# Substitutions in a minibinder against a Corynebacterium lamin tail domain-containing protein

The target is a lamin tail domain-containing protein from Corynebacterium, possibly one domain of it.

Target sequence: MALAVNVMAAPAIGAPASPIKINEVVTNGDEVSDWVELVNTSGVDVDISGWTAIDDGKKSVAITFPTDTSVPAGGFYRFYTENATPDGSKGFGLGGADSMTIRNTAGEEIDSFKWSKHPRILDDVNTSWSRIPDGAEDQWRECPIVCVRGLGLHVVRESVGVCHG

Starting minibinder sequence: DVEFLKKIKAELEREAKKGDPGPYRIRLRLSDDKLIITITDDKNIAKRIEIPKSEYEKYSDDVKGFVEVIFERVAEAL

A model of the two together, with the target as the first chain:
């Protein structure tokens, strides 16, 4: 049995609200690059392939998320904006007064966040602008963070053993 | 406490050096009532682990023990 769908095109008034939200932003202090975390607030995987991220800098190069980029239900996507970008582009640095805008493949705004200063540094520890709780509308805080990269699977396996389910 | 985060970071870096480097990166974020850990893979997909303050403060003098807890939770999440 085949389903035939006739779609009568009419001018759309924006895209429906998306479950993808900007959740955390680090604008300075990371030894690799500024970065952004997205959260999927829904119970279904969301395909963000071809969506874009950009700030409001005049020389900024938009980042386009690669093909086969799907954010798991309730999951997170974290990407560097200035170095090691998801599409290999030059991207952009995140200034002290700057923004992050996520757009879908039709160019429609999915979410945006604007800040007026870099997060503070507390006793030599960086902070981030974090949405607390995850995905919460207009509830951003500075939270202390530390990052460690380059972890291999051997460290995880050796430290906790192999679990079999 | 920010000092706890610094100690955890130093211990994680020591553990990372014990073998071949890999693609995972860990971010610890300290909020009012919990420590939020995110493990990000080489496709930028991240998983979250939350540890309440009542649990992590037991390790204030046992940073190595807490790092073992982190690795156990990471293994469960992956």
């Amino acid at each position: 049995m085949a389903l035939a769908v006739n779609v009568m095109a009419a001018p759309a008034i924006g895209a429906p609200a998306s479950p993808i939200k900007i959740n955390e932003v680090v604008t300075n202090g990371d030894e690799v690059s500024d970065w952004v975390e997205l959260v999927n607030t829904s119970g279904v995987d969301v395909d963000i392939s071809g969506w874009t991220a950009i700030d409001d800098g005049k020389k900024s190069v938009a980042i386009t998320f690669p093909t086969d980029t799907s954010v798991p239900a309730g999951g997170f996507y974290r990407f560097y904006t200035e170095n090691a970008t998801p599409d290999g582009s030059k991207g952009f640095g995140l200034g002290g007064a700057d923004s992050m805008t996520i757009r879908n493949t039709a160019g429609e705004e999915i979410d945006s966040f604007k800040w007026s200063k870099h997060p503070r540094i507390l006793d030599d520890v960086n902070t981030s602008w974090s949405r607390i709780p995850d995905g919460a509308e207009d509830q951003w805080r500075e939270c202390p963070i530390v990052c460690v990269r380059g972890l291999g699977l051997h460290v995880v396996r050796e430290s906790v053993g192999v679990c079999h389910g | 406490d920010v000092e706890f985060l610094k100690k955890i970071k130093a211990e994680l870096e020591r553990e990372a050096k014990k073998g071949d480097p890999g693609p995972y990166r860990i971010r610890l974020r300290l909020s009012d009532d919990k420590l939020i850990i995110t493990i990000t893979d080489d496709k930028n997909i991240a998983k979250r682990i939350e540890i309440p303050k009542s649990e992590y403060e037991k390790y204030s003098d046992d940073v190595k023990g807490f790092v073992e807890v982190i690795f156990e939770r990471v293994a469960e999440a992956l």

All structures and binding effects described here come from computation, not measurement.

## Step 1: p.Arg27Tyr and p.Arg29Ala

Together, p.Arg27Tyr and p.Arg29Ala in the binder's first strand are predicted to boost binding over the starting design. Binder Arg27 forms salt bridges with target Glu24 and Glu37 but lies near the target's positive Arg78. Tyrosine keeps the packing against target Trp35, Arg78, Ile145 and Cys147, and hydrogen-bonds to Asp30, Trp35 and Arg149. Binder Ala29 gives up salt bridges to target Glu24 and Asp134, touching only Ile145.

Relief of charge repulsion may explain the gain, although this step cannot separate the substitutions. Both are carried forward.

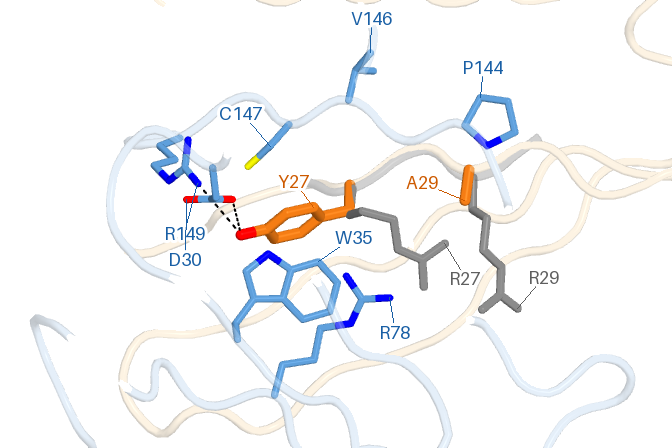
Substitutions p.Arg27Tyr and p.Arg29Ala, with old side chains gray, new ones orange, and target residues including Trp35, Arg78 and Arg149 blue. In every panel, a dashed line is a polar contact in that particular model; the text counts only contacts that most of the models share.

## Step 2: p.Gly22Thr

The loop substitution p.Gly22Thr leaves predicted binding about level with the best design so far. Glycine's backbone hydrogen bond to target Gly150 disappears, and threonine merely grazes Leu151 and Gly152. Binder Tyr24 also loses its backbone bonds to the target. New contacts, such as binder Arg25 bonding to target Tyr80, may compensate. Glycine stays.

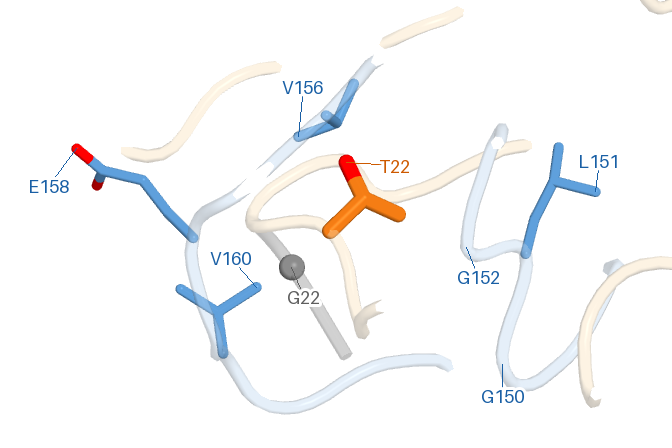
Substitution p.Gly22Thr with target Gly150, Leu151 and Gly152.

## Step 3: p.Lys6Arg and p.Ala46His

Combining p.Lys6Arg in the first helix with p.Ala46His in the third strand is predicted to diminish binding. Arginine exchanges lysine's hydrogen bond to the target backbone at Asp123 for one at Leu122, and adds a salt bridge to Asp124. Histidine loses alanine's backbone pairing and packing with target Phe76. A poor fit for the larger ring is plausible, but it is not tested alone. Neither substitution is kept.

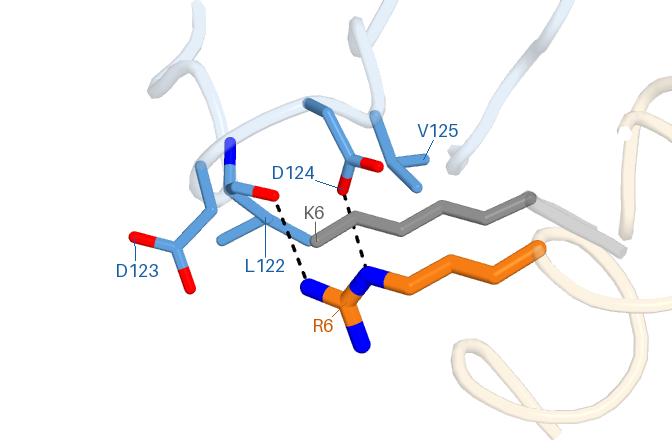
Substitution p.Lys6Arg with target Leu122, Asp123, Asp124 and Val125.

## Step 4: p.Glu15Gln and p.Thr38Tyr

With p.Glu15Gln in the first helix and p.Thr38Tyr in the second strand, binding is predicted to diminish sharply. Binder residue 15 loses its backbone hydrogen bond to target His154. Tyrosine lies against target Glu37 and Arg78 but lacks threonine's hydrogen bond to Arg78.

Binder Gly22 and Tyr24 also lose their backbone pairing with the target's Gly150–Leu151 segment. Similar losses are tolerated in step 2, so they do not fully explain so large a drop. The pair is discarded.

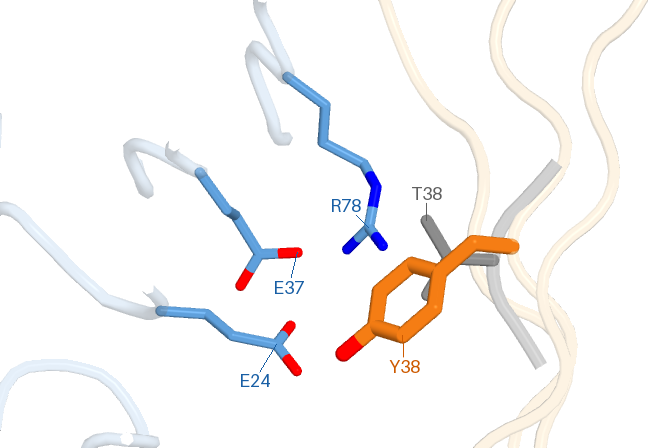
Substitution p.Thr38Tyr with target Glu24, Glu37 and Arg78.

## Step 5: p.Arg48Lys

Little change in binding is predicted for p.Arg48Lys in the third strand. Like arginine, lysine forms salt bridges with target Glu37 and Asp134 and rests against Phe76, suggesting that either positive side chain suits this acidic patch. The binder retains Arg48.

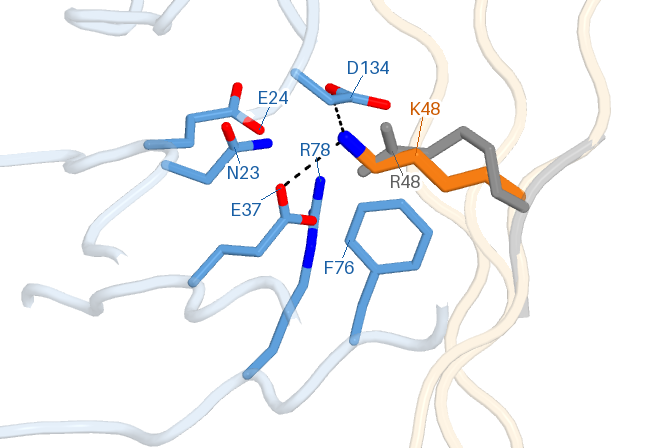
Substitution p.Arg48Lys with target Glu37, Phe76, Arg78 and Asp134.

## Step 6: p.Arg25Lys and p.Ser31Leu

The first-strand pair p.Arg25Lys and p.Ser31Leu is predicted to diminish binding. Lysine hydrogen-bonds to target Tyr80, but loses arginine's packing against that residue and its bond to the Arg78 backbone. Leucine settles against target Ile132 and Cys143, which serine only brushes. Binder Lys9 also loses its bond to the backbone of target Cys147. The losses may outweigh the added packing, though neither substitution can be singled out. Both are dropped.

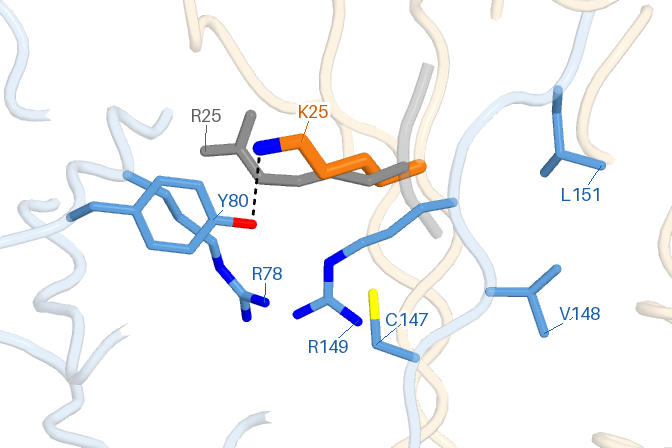
Substitution p.Arg25Lys with target Arg78, Tyr80 and Arg149.

## Step 7: p.Val2Leu and p.Lys6Glu

In the first helix, p.Val2Leu and p.Lys6Glu leave predicted binding essentially unchanged. Leucine keeps valine's contact with target Pro144 while shifting from Val125 to Leu122 and Asp123. Glutamate still touches target Val125 but loses lysine's hydrogen bond to the Asp123 backbone. This end of the helix appears tolerant, unless the effects cancel. Neither is adopted.

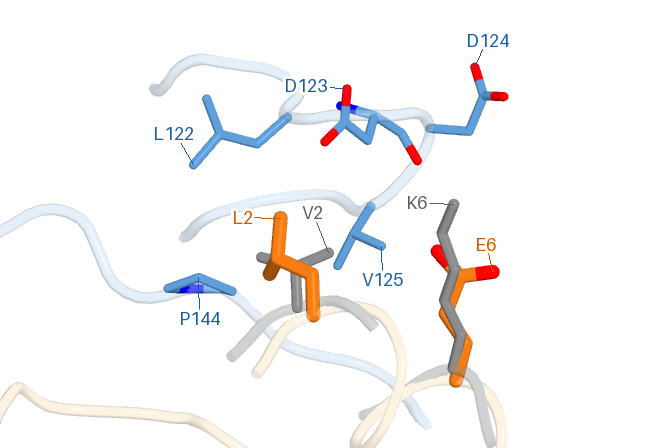
Substitutions p.Val2Leu and p.Lys6Glu with target Leu122, Asp123, Val125 and Pro144.

## Step 8: p.Pro21Ala and p.Leu28Arg

Introducing p.Pro21Ala in a loop and p.Leu28Arg in the first strand is predicted to diminish binding greatly. Binder residue 21 has only glancing target contact in either form, and arginine preserves leucine's backbone bond and packing with target Val146, so the direct contacts explain little.

Elsewhere, binder Glu15 and Tyr24 lose backbone hydrogen bonds to target His154 and Gly150, respectively. A charge in nonpolar surroundings, or a loop loosened by losing proline, could be responsible. The pair is rejected.

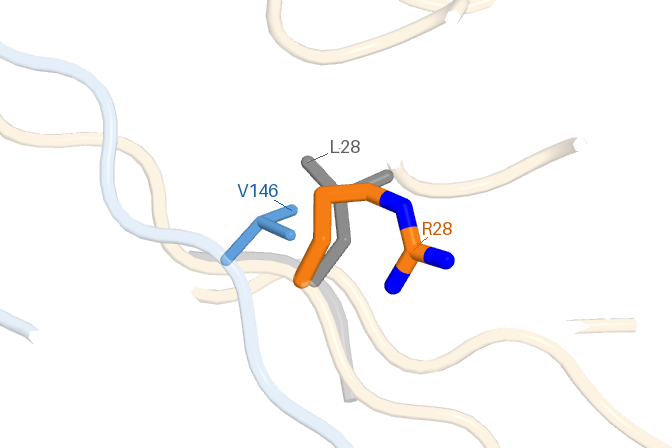
Substitution p.Leu28Arg with target Val146.

## Step 9: p.Lys58Leu

Predicted binding holds steady with p.Lys58Leu in the second helix. Neither side chain makes lasting contact with the target, which probably explains why removing the charge matters so little. Lysine remains.

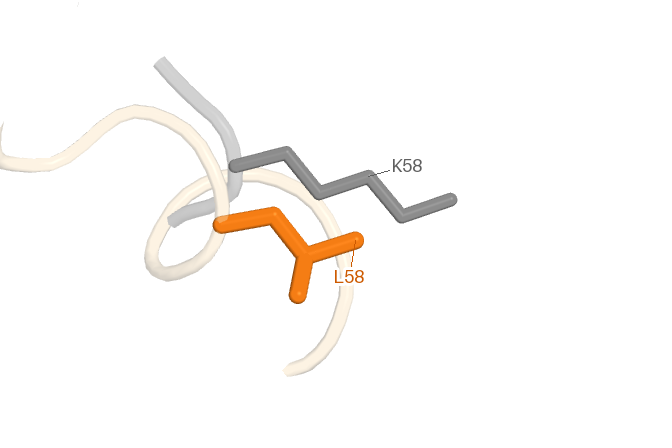
Substitution p.Lys58Leu, with no target residue near enough to draw.

## Step 10: p.Arg25Glu

The first-strand substitution p.Arg25Glu is predicted to boost binding. The binder's arginine hydrogen-bonds to the backbone of target Arg78 and lies against Tyr80 and Arg149, placing a positive charge among others. Glutamate instead forms salt bridges with target Arg78 and Arg149, while touching and hydrogen-bonding to Tyr80. Nearby, binder Tyr27 gains a hydrogen bond to target Glu37, although binder Thr38 loses contact with target Arg78.

Charge complementarity is the likely reason for the gain. Glu25 joins Tyr27 and Ala29 in the best design so far.

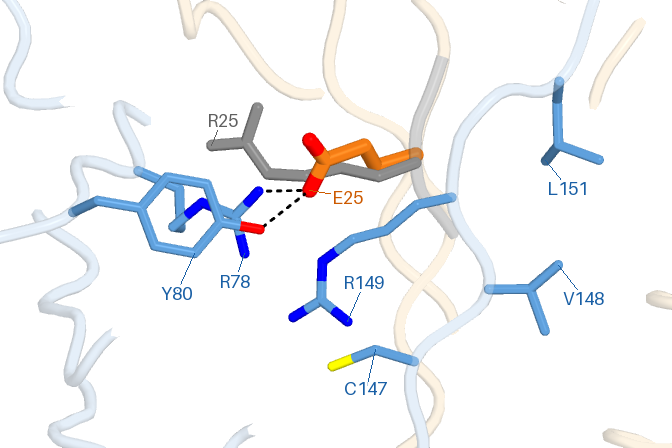
Substitution p.Arg25Glu with target Arg78, Tyr80 and Arg149.

## Step 11: p.Ile26Val

Shortening a first-strand side chain through p.Ile26Val has no clear effect on predicted binding. Valine keeps the backbone bond to target Val148 and the contact with Leu151. Both residues are β-branched and suit a strand, which may explain the tolerance despite lost binder contacts with target Leu153 and His154. Isoleucine is retained.

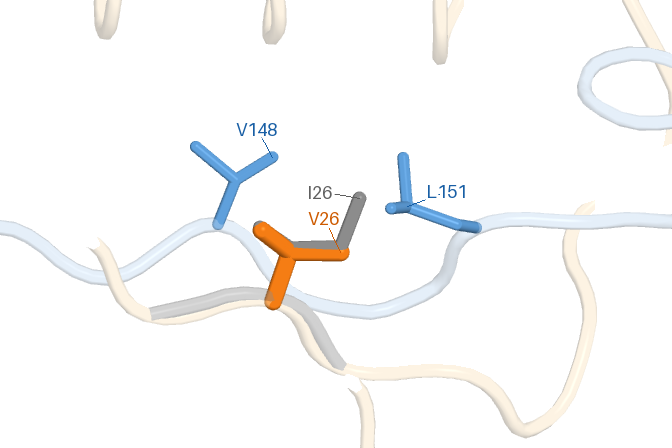
Substitution p.Ile26Val with target Val148 and Leu151.

## Step 12: p.Ala29Arg

The first-strand reversion p.Ala29Arg is predicted to leave binding much the same. Where alanine touches only target Ile145, arginine adds salt bridges to Glu24, Glu37 and Asp134 and a hydrogen bond to Ser130. The cost of ordering and desolvating a long, charged side chain may offset these bonds.

This points to binder Tyr27 as the source of the gain in step 1, although the binder now also carries Glu25. Alanine stays.

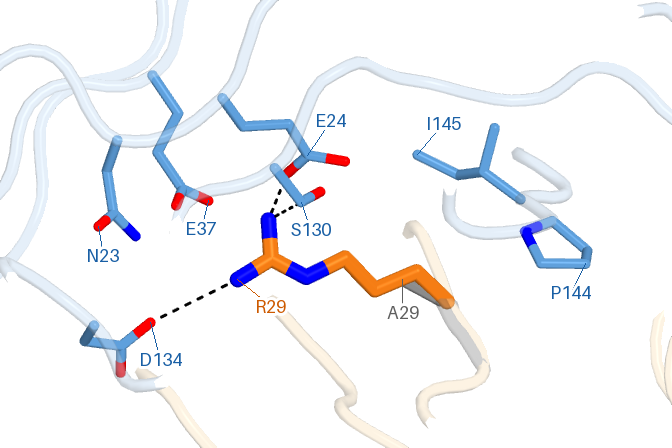
Substitution p.Ala29Arg with target Glu24, Glu37, Ser130 and Asp134.

## Step 13: p.Ala16Ser and p.Asn44Gly

Binding is predicted to diminish when p.Ala16Ser in the first helix accompanies p.Asn44Gly in the third strand. Serine preserves alanine's backbone bond to target His154. Glycine keeps the backbone pairing with target Arg78 but loses asparagine's packing against Tyr77 and Arg78, and binder Glu25 loses its salt bridge to target Arg78. A less supported, more flexible strand is a possible cause, though serine's role is not isolated. Neither is carried forward.

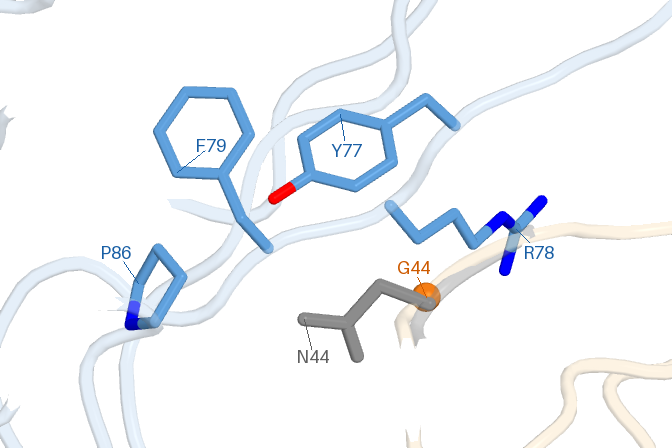
Substitution p.Asn44Gly with target Tyr77, Arg78 and Phe79.

## Step 14: p.Ile36Glu and p.Leu78Lys

Pairing p.Ile36Glu in the second strand with p.Leu78Lys at the binder's C terminus makes little difference to predicted binding. The original side chains only skim target Ile132 and Val156, respectively. Glutamate approaches the like charge of target Asp134, while lysine finds no stable partner. Both sites seem peripheral, and the original residues remain.

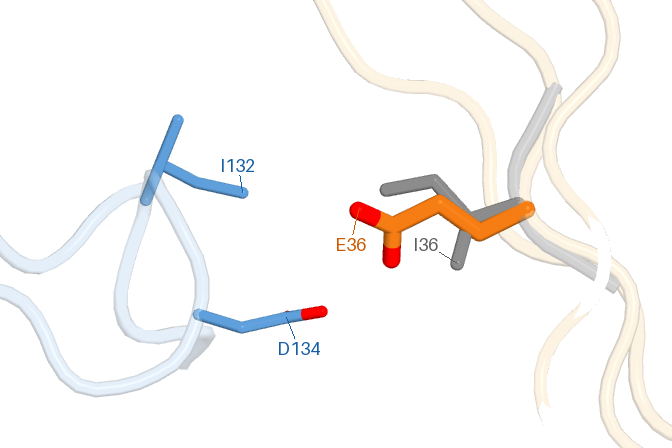
Substitution p.Ile36Glu with target Ile132 and Asp134.

## Step 15: p.Tyr24Lys and p.Asp32Ser

Substitutions p.Tyr24Lys in the first strand and p.Asp32Ser in the following loop are predicted to diminish binding. Lysine keeps the backbone bond to target Gly150 but loses the one to Leu151, along with tyrosine's packing against Leu151 and Leu153. Serine gives up aspartate's salt bridge with target Arg141. Either the lost nonpolar contact or the lost charge pair could account for the decline. Both substitutions are set aside.

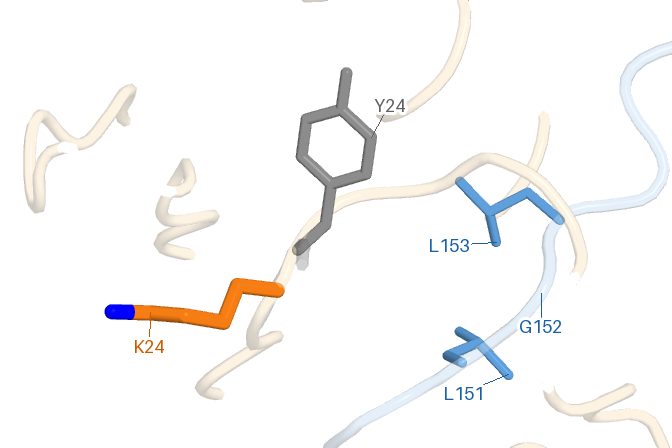
Substitution p.Tyr24Lys with target Leu151, Gly152 and Leu153.

## Step 16: p.Asp20Ile

In the loop before the first strand, p.Asp20Ile is predicted to be roughly neutral for binding. Both residues make only marginal contact with target Gly152 and His154, so isoleucine probably has little surface to bury against. Aspartate is kept.

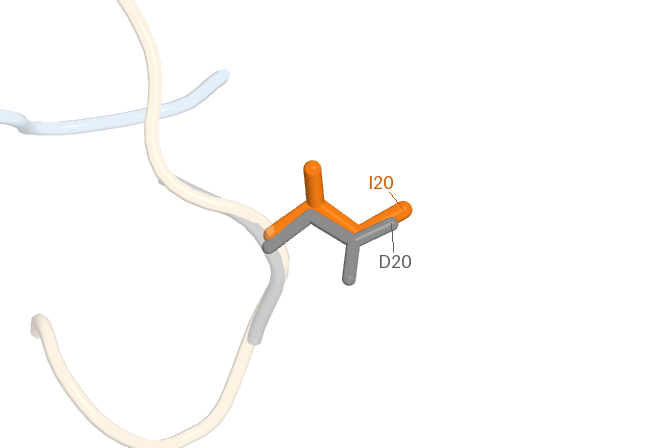
Substitution p.Asp20Ile, with no target residue close enough to be shown.

## Step 17: p.Glu25Asn

Removing a first-strand charge through p.Glu25Asn is predicted to diminish binding. Asparagine still touches target Arg149 and hydrogen-bonds to the Gly150 backbone, but the salt bridges to Arg78 and Arg149 and the bond to Tyr80 are gone. Binder Tyr27 also loses contact with target Glu37. Glutamate thus outperforms both a positive and a neutral residue, supporting the inference that its negative charge matters. It stays in place.

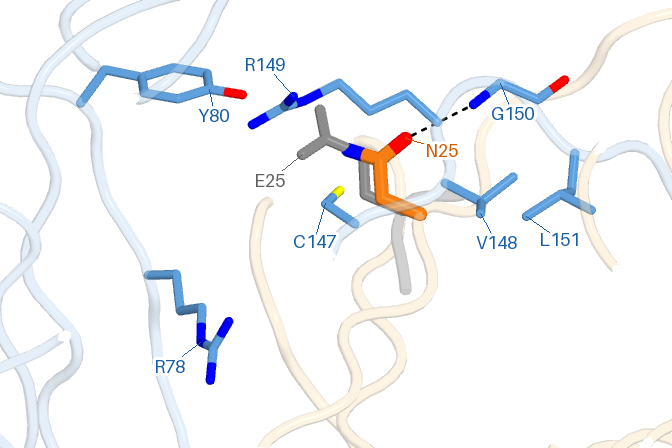
Substitution p.Glu25Asn with target Arg78, Tyr80, Arg149 and Gly150.

## Step 18: p.Tyr24Leu

With p.Tyr24Leu in the first strand, predicted binding is about the same. Leucine loses contact with target Leu153 but preserves the backbone bonds to Gly150 and Leu151 and the packing against Leu151. Read alongside step 15, this suggests that nonpolar contact matters more here than an aromatic ring. Tyrosine is retained.

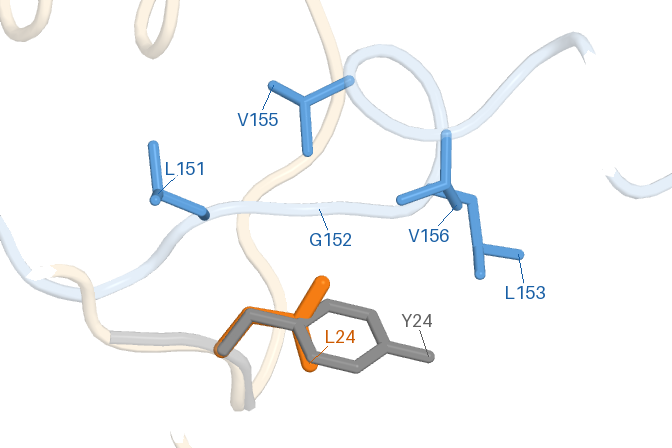
Substitution p.Tyr24Leu with target Leu151, Leu153 and Val155.

## The design with p.Arg25Glu, p.Arg27Tyr and p.Arg29Ala

The best design overall carries p.Arg25Glu, p.Arg27Tyr and p.Arg29Ala. Together they are predicted to boost binding over the start, and the interface is modelled with confidence.

Final minibinder sequence: DVEFLKKIKAELEREAKKGDPGPYEIYLALSDDKLIITITDDKNIAKRIEIPKSEYEKYSDDVKGFVEVIFERVAEAL

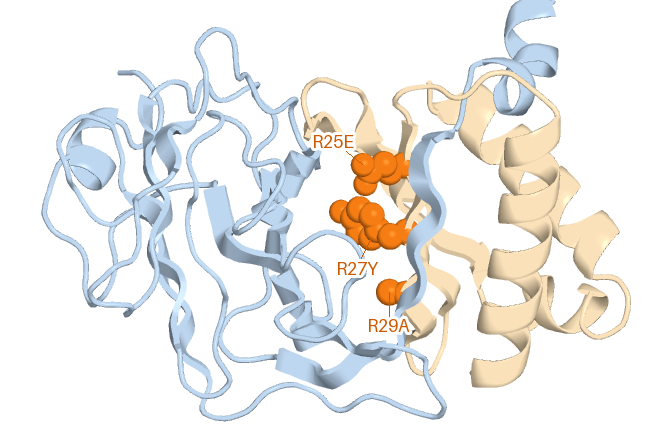
The final complex, with the target pale blue, the binder pale orange and side chains that differ from the start as orange spheres.

## What this target wants from a binder

The predictions favor an interface built on backbone pairing. Binder residues 24, 26, 28 and 30 run along the target strand from Pro144 to Leu151, while binder residues 44 and 46 pair with target Arg78 and Phe76. Largely nonpolar side chains suit the first group: tyrosine or leucine at 24, isoleucine or valine at 26, and leucine at 28 and 30. The binder's first helix adds cover over target Val146 and Val148.

The clearest predicted preference is for glutamate at binder position 25, facing target Arg78 and Arg149. Tyrosine appears preferable to arginine at binder position 27, while position 29 accepts alanine or arginine. Either arginine or lysine at binder position 48 complements target Glu37 and Asp134, and binder Asp32 complements target Arg141.

The predictions argue against giving up the negative charge at binder position 25. They also suggest avoiding binder Arg28 and Tyr38 especially, as well as Lys24, Ser32, Gly44 and His46, although each is seen only alongside another substitution. Changes at peripheral binder positions 20, 36, 58 and 78 bring no predicted gain.